The target is a YbjN domain-containing protein from Archaea.

Target sequence: MIEMFGRKKTVGRSSESVYSDVTKALTSKGIKFNESDAEKNTVYTTFEGDDFPVKLAITVDDELPVLCFNSLLDFQAPPNSYKEILDGLNLINSNLHFGAFILDPENGRVVFRYHFLFAEYVPSKDMILALTKMVVDIVGENDGDIKKLIPEHRFNDPMFG

Starting nanobody, numbered sequentially along the chain: QVQLVESGGALVQPGGSLRLSCAASGFTGNPLEYRWYRQAPGKEREWVAGMDVLGLSTSYEDSVKGRFTISRDDARNTVYLQMNSLKPEDTAVYYCNVKARRDYWGQGTQVTVSS

Modelled complex:
Amino acid sequence: MIEMFGRKKTVGRSSESVYSDVTKALTSKGIKFNESDAEKNTVYTTFEGDDFPVKLAITVDDELPVLCFNSLLDFQAPPNSYKEILDGLNLINSNLHFGAFILDPENGRVVFRYHFLFAEYVPSKDMILALTKMVVDIVGENDGDIKKLIPEHRFNDPMFG
Amino acid sequence: QVQLVESGGALVQPGGSLRLSCAASGFTGNPLEYRWYRQAPGKEREWVAGMDVLGLSTSYEDSVKGRFTISRDDARNTVYLQMNSLKPEDTAVYYCNVKARRDYWGQGTQVTVSS
Repeated sequence: MIEMFGRKKTVGRSSESVYSDVTKALTSKGIKFNESDAEKNTVYTTFEGDDFPVKLAITVDDELPVLCFNSLLDFQAPPNSYKEILDGLNLINSNLHFGAFILDPENGRVVFRYHFLFAEYVPSKDMILALTKMVVDIVGENDGDIKKLIPEHRFNDPMFG
Repeated sequence: QVQLVESGGALVQPGGSLRLSCAASGFTGNPLEYRWYRQAPGKEREWVAGMDVLGLSTSYEDSVKGRFTISRDDARNTVYLQMNSLKPEDTAVYYCNVKARRDYWGQGTQVTVSS
């Protein structure tokens, strides 16, 4: 691969510096977060949502200059509803400017995923907060609608319970 | 238990200033927005000001713009409403609010602007 990102041995410092900026940005706004996976440059945080808590992992990739946002939705789809969810997610995703909701067929969980490429322009603390808000808003605006793609009787079906 | 506790309400003269506080606790997740509402005698509760918890925006009802400022303590989950140039029409019970799956409200704090 041709040199797309201008990476050098100092990239490791950049990743650790960006991780530190993530924690400082969240701390500056009194946001509670968990650093149990700090060795993986990851913070976990949960926000109040209209329908469900918005659970968010923010990771600074240690090889690529990417800030990764992952949000696991707070419900689990029964396997007999996967087609309805996949069809609905395609429609929802087609209207998103950023990121996508992805169904994991192994466990019925839906994850919102957004990766922000910062290349040579390390994101400011204000940019980190803006990206966090964007992700939390997208998830919070859609998680209830995604659950509604599943007919309610399927959650209570004894064959799948 | 979710708890919102307002304080700082008082009797002040027209033109005076007050700062209200709202201490928020007991939420499972981080709140996304803090809001102030007020309810004057005989009137419906009305929105006054709001602030995004990530600090990206604040908003105000037109009649309080330039006189009221919503702010937040960096290290504490405490929100303030600074009220300057108070008028008799600002007399009300002021409530702190966070909306999630349901609305959470404090008990309110009385502000009275009277000579």

All structures and effects here come from computational prediction, and none has been confirmed by experiment.

## Step 1: V53M + L56D

In the binder's CDR2, Val53 touches the target's Ile31, while Leu56 lies against the target's Leu129, Ala130 and Lys133. Is the binder improved by V53M + L56D?

Prediction: It appears not; little changes, and the starting design remains the running best. Met53 still touches Ile31. Asp56 gains a salt bridge with the target's Lys29 but sits near its Asp126, so attraction and repulsion may cancel.

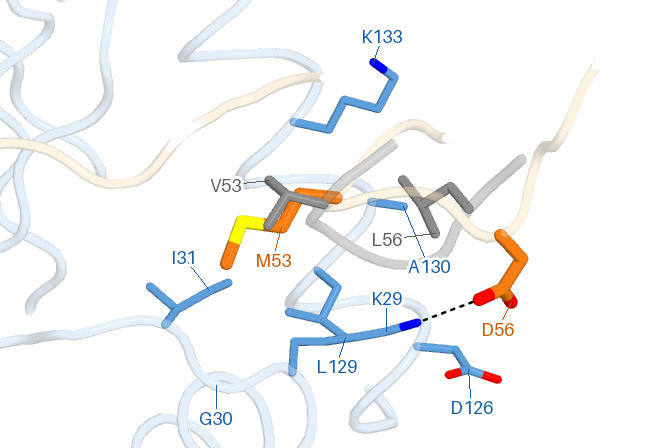
V53M + L56D near the target's Lys29, Ile31 and Asp126, with old side chains gray, new ones orange and target residues blue. The close-ups each come from a single predicted structure, whose polar contacts are dashed; the text follows the consensus of the predictions, so the two can differ.

## Step 2: L54N

The binder's Leu54, also in CDR2, nestles among the target's Ile31, Phe47, Thr132 and Lys133. Is L54N deleterious to binding?

Prediction: Yes, severely. No reliable bound arrangement emerges. A polar amide probably suits this largely nonpolar patch poorly, since it must shed water with little compensation.

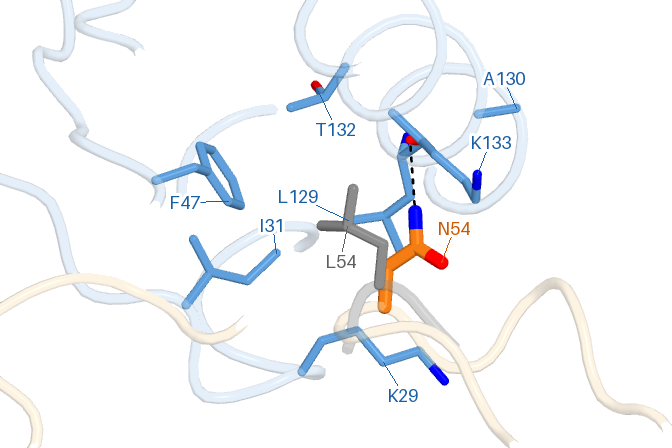
L54N with the target's Ile31, Phe47, Thr132 and Lys133.

## Step 3: N30K

Asn30 in CDR1 touches the target's Ile31, Lys32 and Phe47. It hydrogen-bonds to Thr45 and the backbones of Lys32 and Thr46, while its own backbone pairs with Thr46 and Glu48. Is N30K bad news for binding?

Prediction: Yes, binding suffers greatly, and the complex cannot be placed with confidence. Lysine is long and only donates hydrogen bonds, so it likely cannot reproduce the compact amide's network.

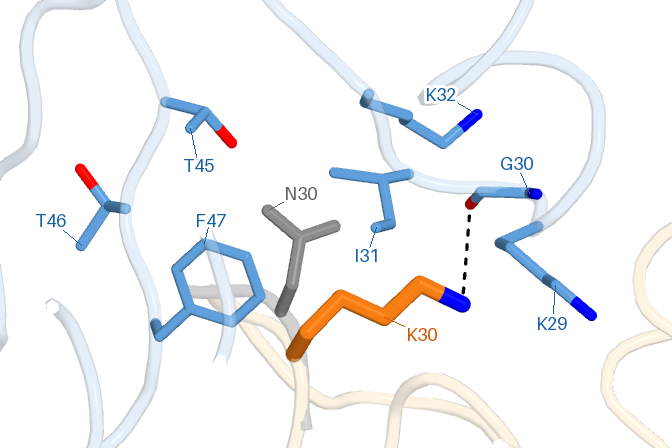
N30K with the target's Lys32, Thr45, Thr46 and Phe47.

## Step 4: F27N

Phe27 in CDR1 rests against the target's Glu48. Does F27N improve the binder?

Prediction: It appears not; binding worsens. Asn27 only grazes the target's Lys32, and backbone hydrogen bonds disappear between binder Gly29 and target Glu48, and between binder Asn30 and target Thr46. The ring may help hold the loop in register.

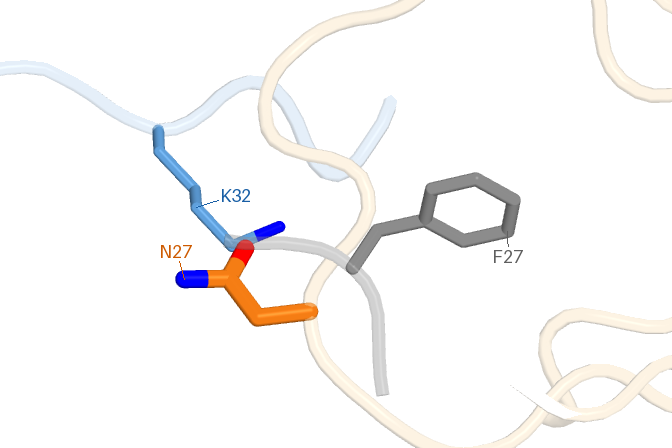
F27N near the target's Lys32, with the old binder laid onto the new pose.

## Step 5: G29T

Gly29 in CDR1 makes a backbone hydrogen bond to the target's Glu48. Does G29T harm binding?

Prediction: No, it is about neutral and is not kept. Thr29 touches the target's Thr46 and Glu48 and hydrogen-bonds to the latter. There seems to be room for a side chain, though these contacts bring no clear gain.

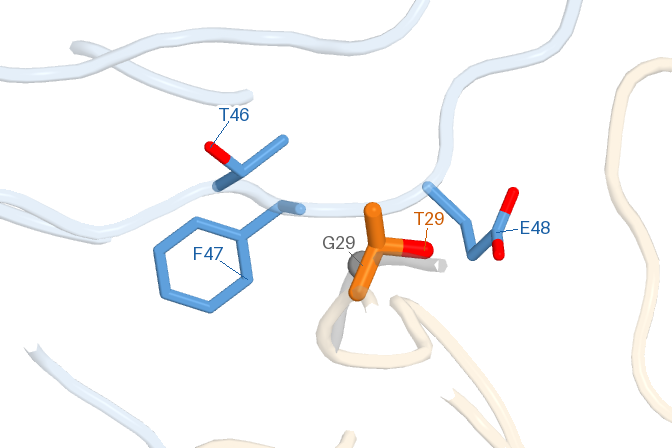
G29T beside the target's Thr46, Phe47 and Glu48.

## Step 6: L54I + R101Y

The binder's Leu54 occupies the patch around the target's Ile31 and Phe47, and Arg101 in CDR3 touches the target's Asp51. Is L54I + R101Y bad news?

Prediction: Yes, binding suffers. Ile54 reaches the target's Leu129 and Val136 but leaves Ile31, and binder Leu56 loses target Ala130. Tyr101 touches the target's Asp51 and Phe52 and pairs backbones with Gly49. Isoleucine's branching may fit less well, but either mutation could be responsible.

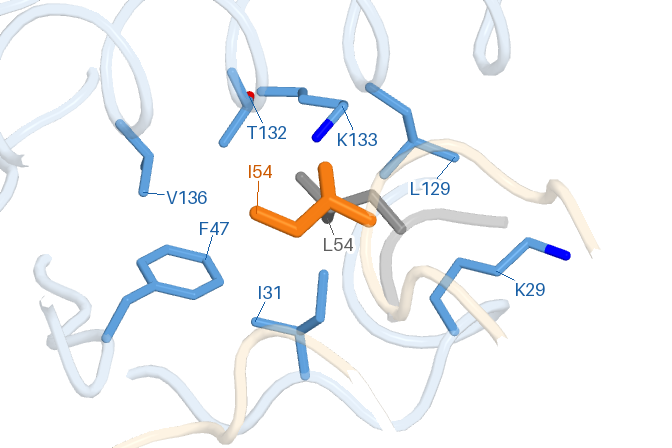
L54I among the target's Ile31, Phe47, Leu129 and Val136.

## Step 7: L54F + A100V

Leu54 again starts against the target's Ile31, Phe47, Thr132 and Lys133, while Ala100 in CDR3 touches the target's Glu48. Is the binder improved by L54F + A100V?

Prediction: It appears not; binding is about the same, and neither mutation is kept. Phe54 and Val100 retain their predecessors' partners. The patch seems to accommodate a ring, although opposing effects could hide within the pair.

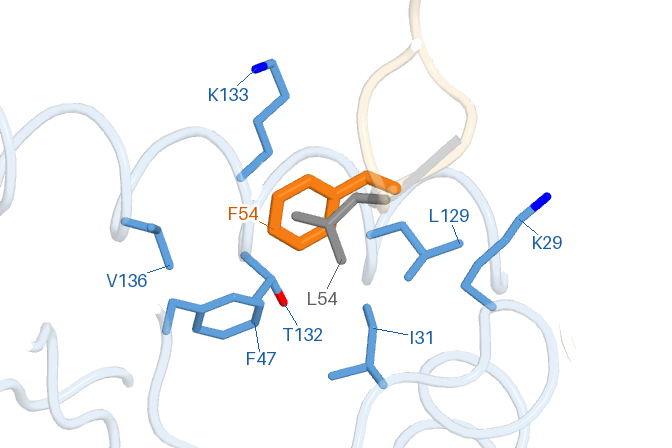
L54F among the target's Ile31, Phe47, Thr132 and Lys133.

## Step 8: P31S

Pro31 in CDR1 only brushes the target's Phe47 and Glu48. Is P31S deleterious?

Prediction: Yes, binding weakens. Ser31 grazes Glu48, which the binder's Leu32 no longer contacts, while framework Asp74 comes against the target's Gly30. Proline restricts the backbone, so its value may lie in shaping the loop.

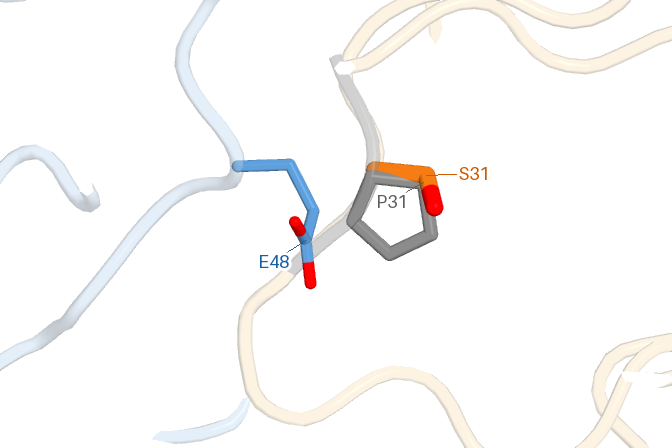
P31S near the target's Glu48.

## Step 9: K99Y

Lys99 in CDR3 makes only glancing contact with the target's Asp50. Does K99Y spell trouble for binding?

Prediction: Yes, binding suffers. Yet Tyr99 lies against Asp50 and hydrogen-bonds to it, and binder Arg101 gains a salt bridge with target Glu48. The contacts do not explain the decline; losing a positive charge near an acidic loop is one possibility.

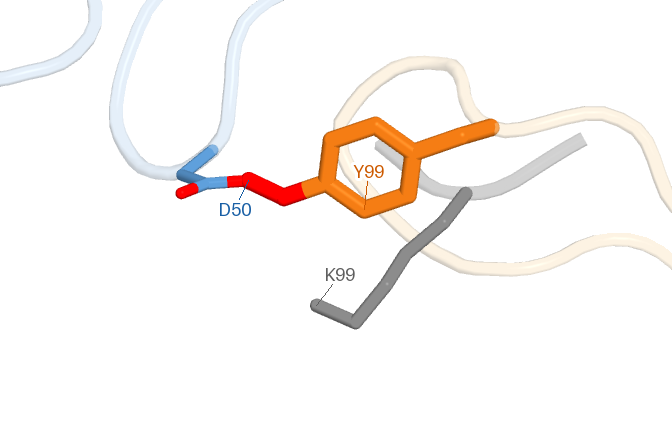
K99Y beside the target's Asp50.

## Step 10: F27V + L56W

The binder's Phe27 meets the target's Glu48, and Leu56 meets the target's helical Leu129, Ala130 and Lys133. Does F27V + L56W improve the binder?

Prediction: It appears not; binding worsens sharply, leaving no trustworthy pose. Losing the ring at 27 may unsettle CDR1, as in step 4, or tryptophan may crowd the helix. The pair cannot distinguish these explanations.

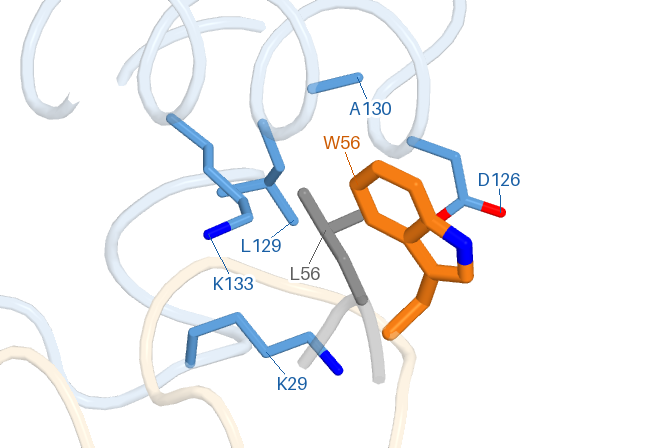
L56W with the target's Leu129, Ala130 and Lys133.

## Step 11: T28D + G29R

Thr28 and Gly29 in CDR1 each make a backbone hydrogen bond to the target's Glu48. Is T28D + G29R deleterious?

Prediction: No; it is advantageous, and this becomes the running best. Arg29 stretches along the target's Thr46, Glu48 and Pro53 and forms a salt bridge with Glu48, while Asp28 has no lasting target contact. Binder Leu32 loses target Glu48, and binder Leu56 loses target Leu129. The salt bridge plausibly outweighs these losses, though arginine is not tested alone.

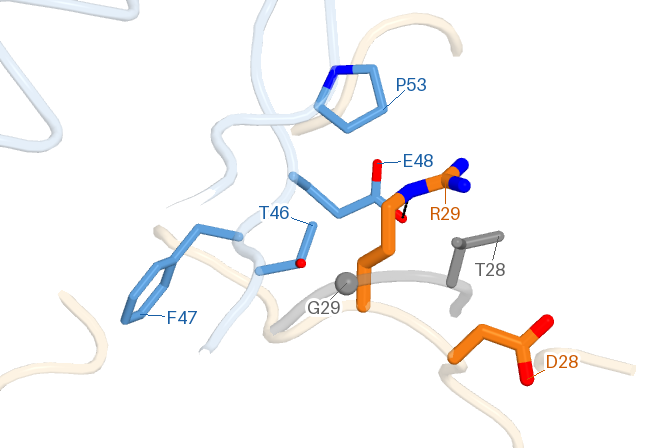
T28D + G29R near the target's Thr46, Glu48 and Pro53.

## Step 12: L56M + R101V

In the running best, Leu56 has no persistent target contact, while Arg101 touches the target's Asp50 and pairs backbones with its Gly49. Is L56M + R101V bad news?

Prediction: No, good news: binding rises, and both mutations join the running best. Met56 reaches the target's Lys29. Val101 keeps the backbone bond and settles against the target's Asp51 and Phe52. Flexible methionine and compact valine may each fit better, but their contributions cannot be separated.

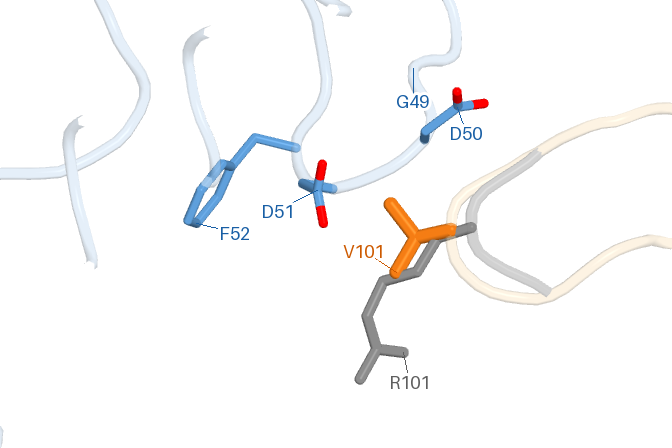
R101V beside the target's Gly49, Asp51 and Phe52.

## Step 13: N30D

The binder's Asn30 still holds its hydrogen-bond network with the target's Lys32, Thr45, Thr46 and Glu48. Is the binder improved by N30D?

Prediction: It appears not; binding worsens greatly. Asp30 gains a salt bridge with Lys32 but loses the bonds to Thr45 and Thr46. Binder Phe27 also loses its backbone bond to Lys32, and binder Val101 leaves target Asp51. Aspartate's side chain cannot donate hydrogen bonds, so together with N30K this suggests that both the amide's size and chemistry matter.

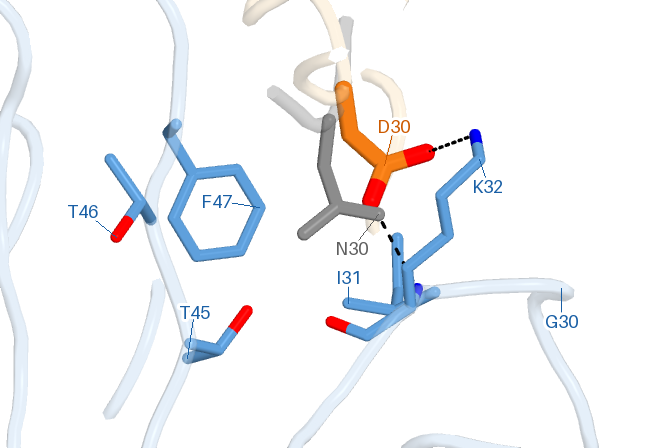
N30D among the target's Lys32, Thr45 and Thr46.

## Step 14: P31L + L54G

The binder's Pro31 skims the target's Glu48, while Leu54 fills the patch around the target's Ile31 and Phe47. Does P31L + L54G harm binding?

Prediction: Yes, severely, and no dependable complex emerges. Glycine presumably leaves the nonpolar patch empty, and replacing proline may loosen CDR1. Either could suffice.

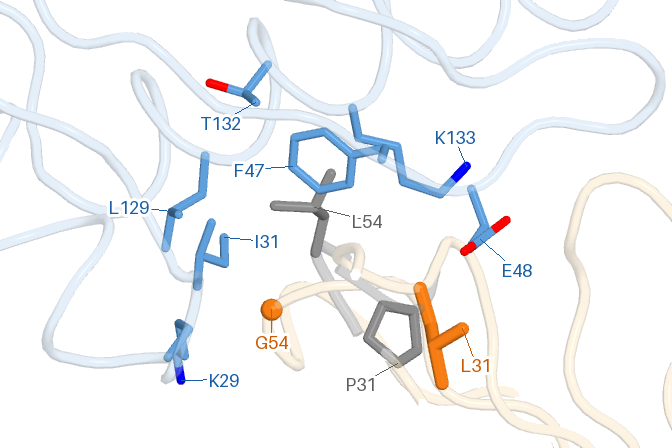
P31L + L54G with the target's Ile31, Phe47 and Glu48.

## Step 15: P31Y + Y104F

Pro31 in CDR1 and Tyr104 in CDR3 each lightly touch the target's Glu48. Is P31Y + Y104F bad news?

Prediction: Yes, binding suffers badly. Tyr31 leans on Glu48, while Phe104 has no stable target contact. The binder's Arg29, Val53 and Met56 find new partners, but Phe27 loses its bond to target Lys32, and Val101 loses target Gly49 and Phe52. This rearrangement fits a structural role for proline, though the missing hydroxyl at 104 could contribute.

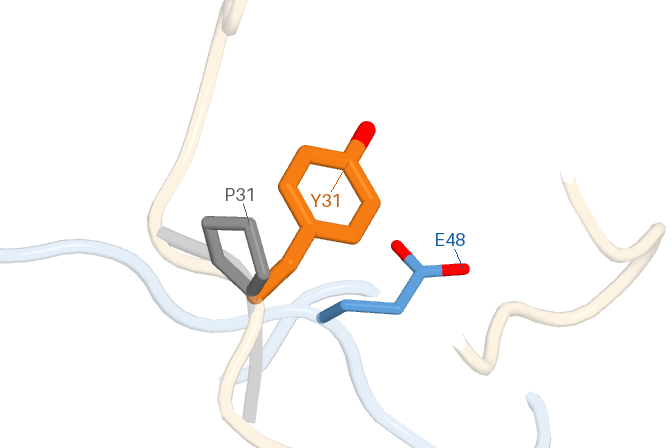
P31Y beside the target's Glu48.

## Step 16: R29I + V101F

The binder's Arg29 forms a salt bridge with the target's Glu48, and Val101 touches the target's Asp51 and Phe52. Does R29I + V101F improve the binder?

Prediction: It appears not; binding falls steeply. Ile29 touches the target's Thr46, Phe47, Glu48 and Pro53 but cannot form the salt bridge. Phe101 keeps Asp51 and the backbone bond to target Gly49 but loses Phe52. Lost charge pairing, excess bulk or both may be responsible.

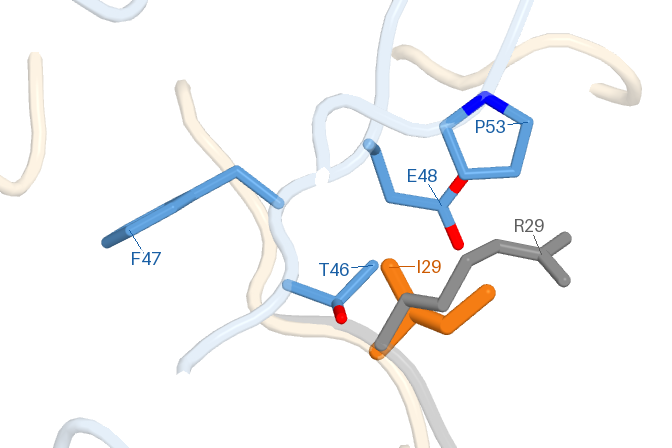
R29I beside the target's Thr46, Phe47, Glu48 and Pro53.

## Step 17: L54Q

The binder's Leu54 remains against the target's Ile31, Phe47, Thr132 and Lys133. Is L54Q deleterious?

Prediction: Yes, strongly. Gln54 touches only the target's Leu129 and Lys133. Binder Val53 moves onto target Phe47, and binder Met56 trades target Lys29 for Leu129 and Ala130, apparently without compensating. As with asparagine, a polar group seems unwelcome in this patch.

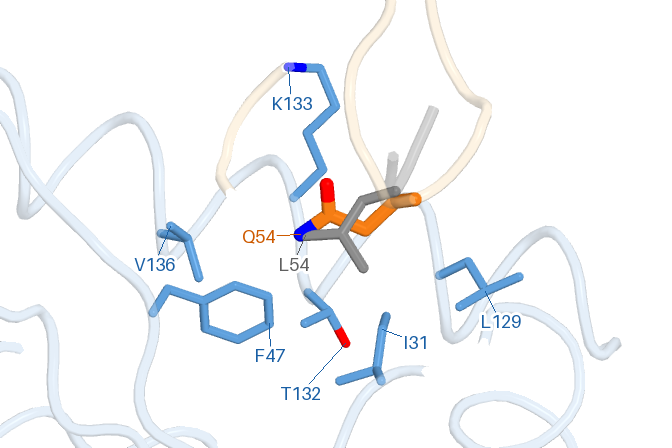
L54Q near the target's Ile31, Phe47, Leu129 and Lys133.

## Step 18: L54F

The running best still has Leu54 in the patch around the target's Ile31 and Phe47. Is L54F, on its own, bad news?

Prediction: No, good news: binding rises, and the mutation is kept. Phe54 retains all of leucine's partners and adds the target's Leu129. Binder Val53 gains target Ile31, and binder Met56 shifts from target Lys29 to Leu129 and Ala130, although binder Leu32 loses target Phe47. The ring probably fills the patch more completely. The neutral result in step 7 may reflect the accompanying A100V or the different background.

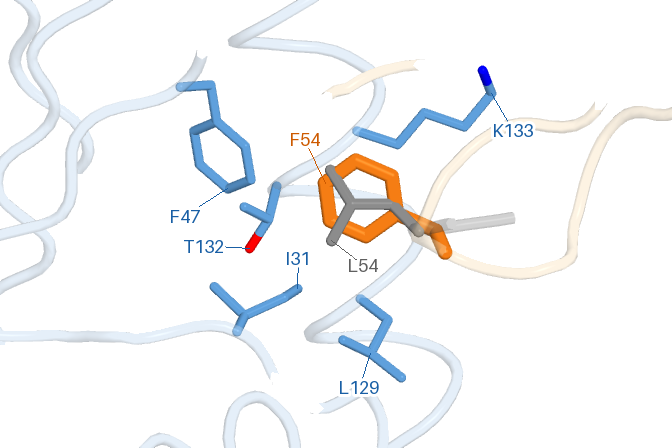
L54F among the target's Ile31, Phe47, Leu129, Thr132 and Lys133.

## What the target wants

The overall best design carries T28D + G29R + L54F + L56M + R101V. Its interface is modelled with confidence, and it is predicted to bind far better than the starting design.

Final sequence: QVQLVESGGALVQPGGSLRLSCAASGFDRNPLEYRWYRQAPGKEREWVAGMDVFGMSTSYEDSVKGRFTISRDDARNTVYLQMNSLKPEDTAVYYCNVKAVRDYWGQGTQVTVSS

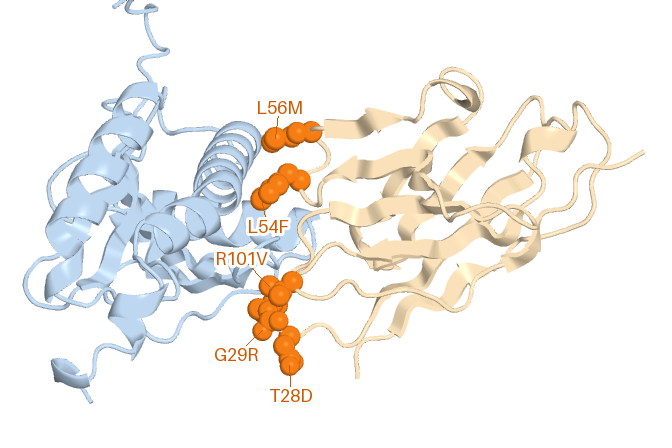
The final complex, with the target pale blue, the binder pale orange and side chains that differ from the start as orange spheres.

The predictions favor two main anchors. Binder position 54 needs a sizeable hydrophobic side chain, best of all phenylalanine among those tried, against the target's Ile31, Phe47, Leu129, Thr132 and Lys133. Binder position 30 needs asparagine to hydrogen-bond with the target's Lys32, Thr45 and Thr46. The binder's Phe27 and Pro31 are worth keeping too, probably because they shape CDR1.

Around these anchors, the predictions favor arginine at 29 facing the target's Glu48, methionine at 56 along the target's helix, and valine at 101 beside the target's Asp51 and Phe52, although each arrives with a second mutation. Lysine is preferred to tyrosine at 99, near the target's Asp50.

The predictions discourage polar amides at 54, either charge at 30, and replacing Phe27 or Pro31. Aromatic rings at 101 and tryptophan at 56 are suspect, though only from paired mutations. An added salt bridge or hydrogen bond is no guarantee of predicted improvement, especially when it disturbs the bonds around Asn30.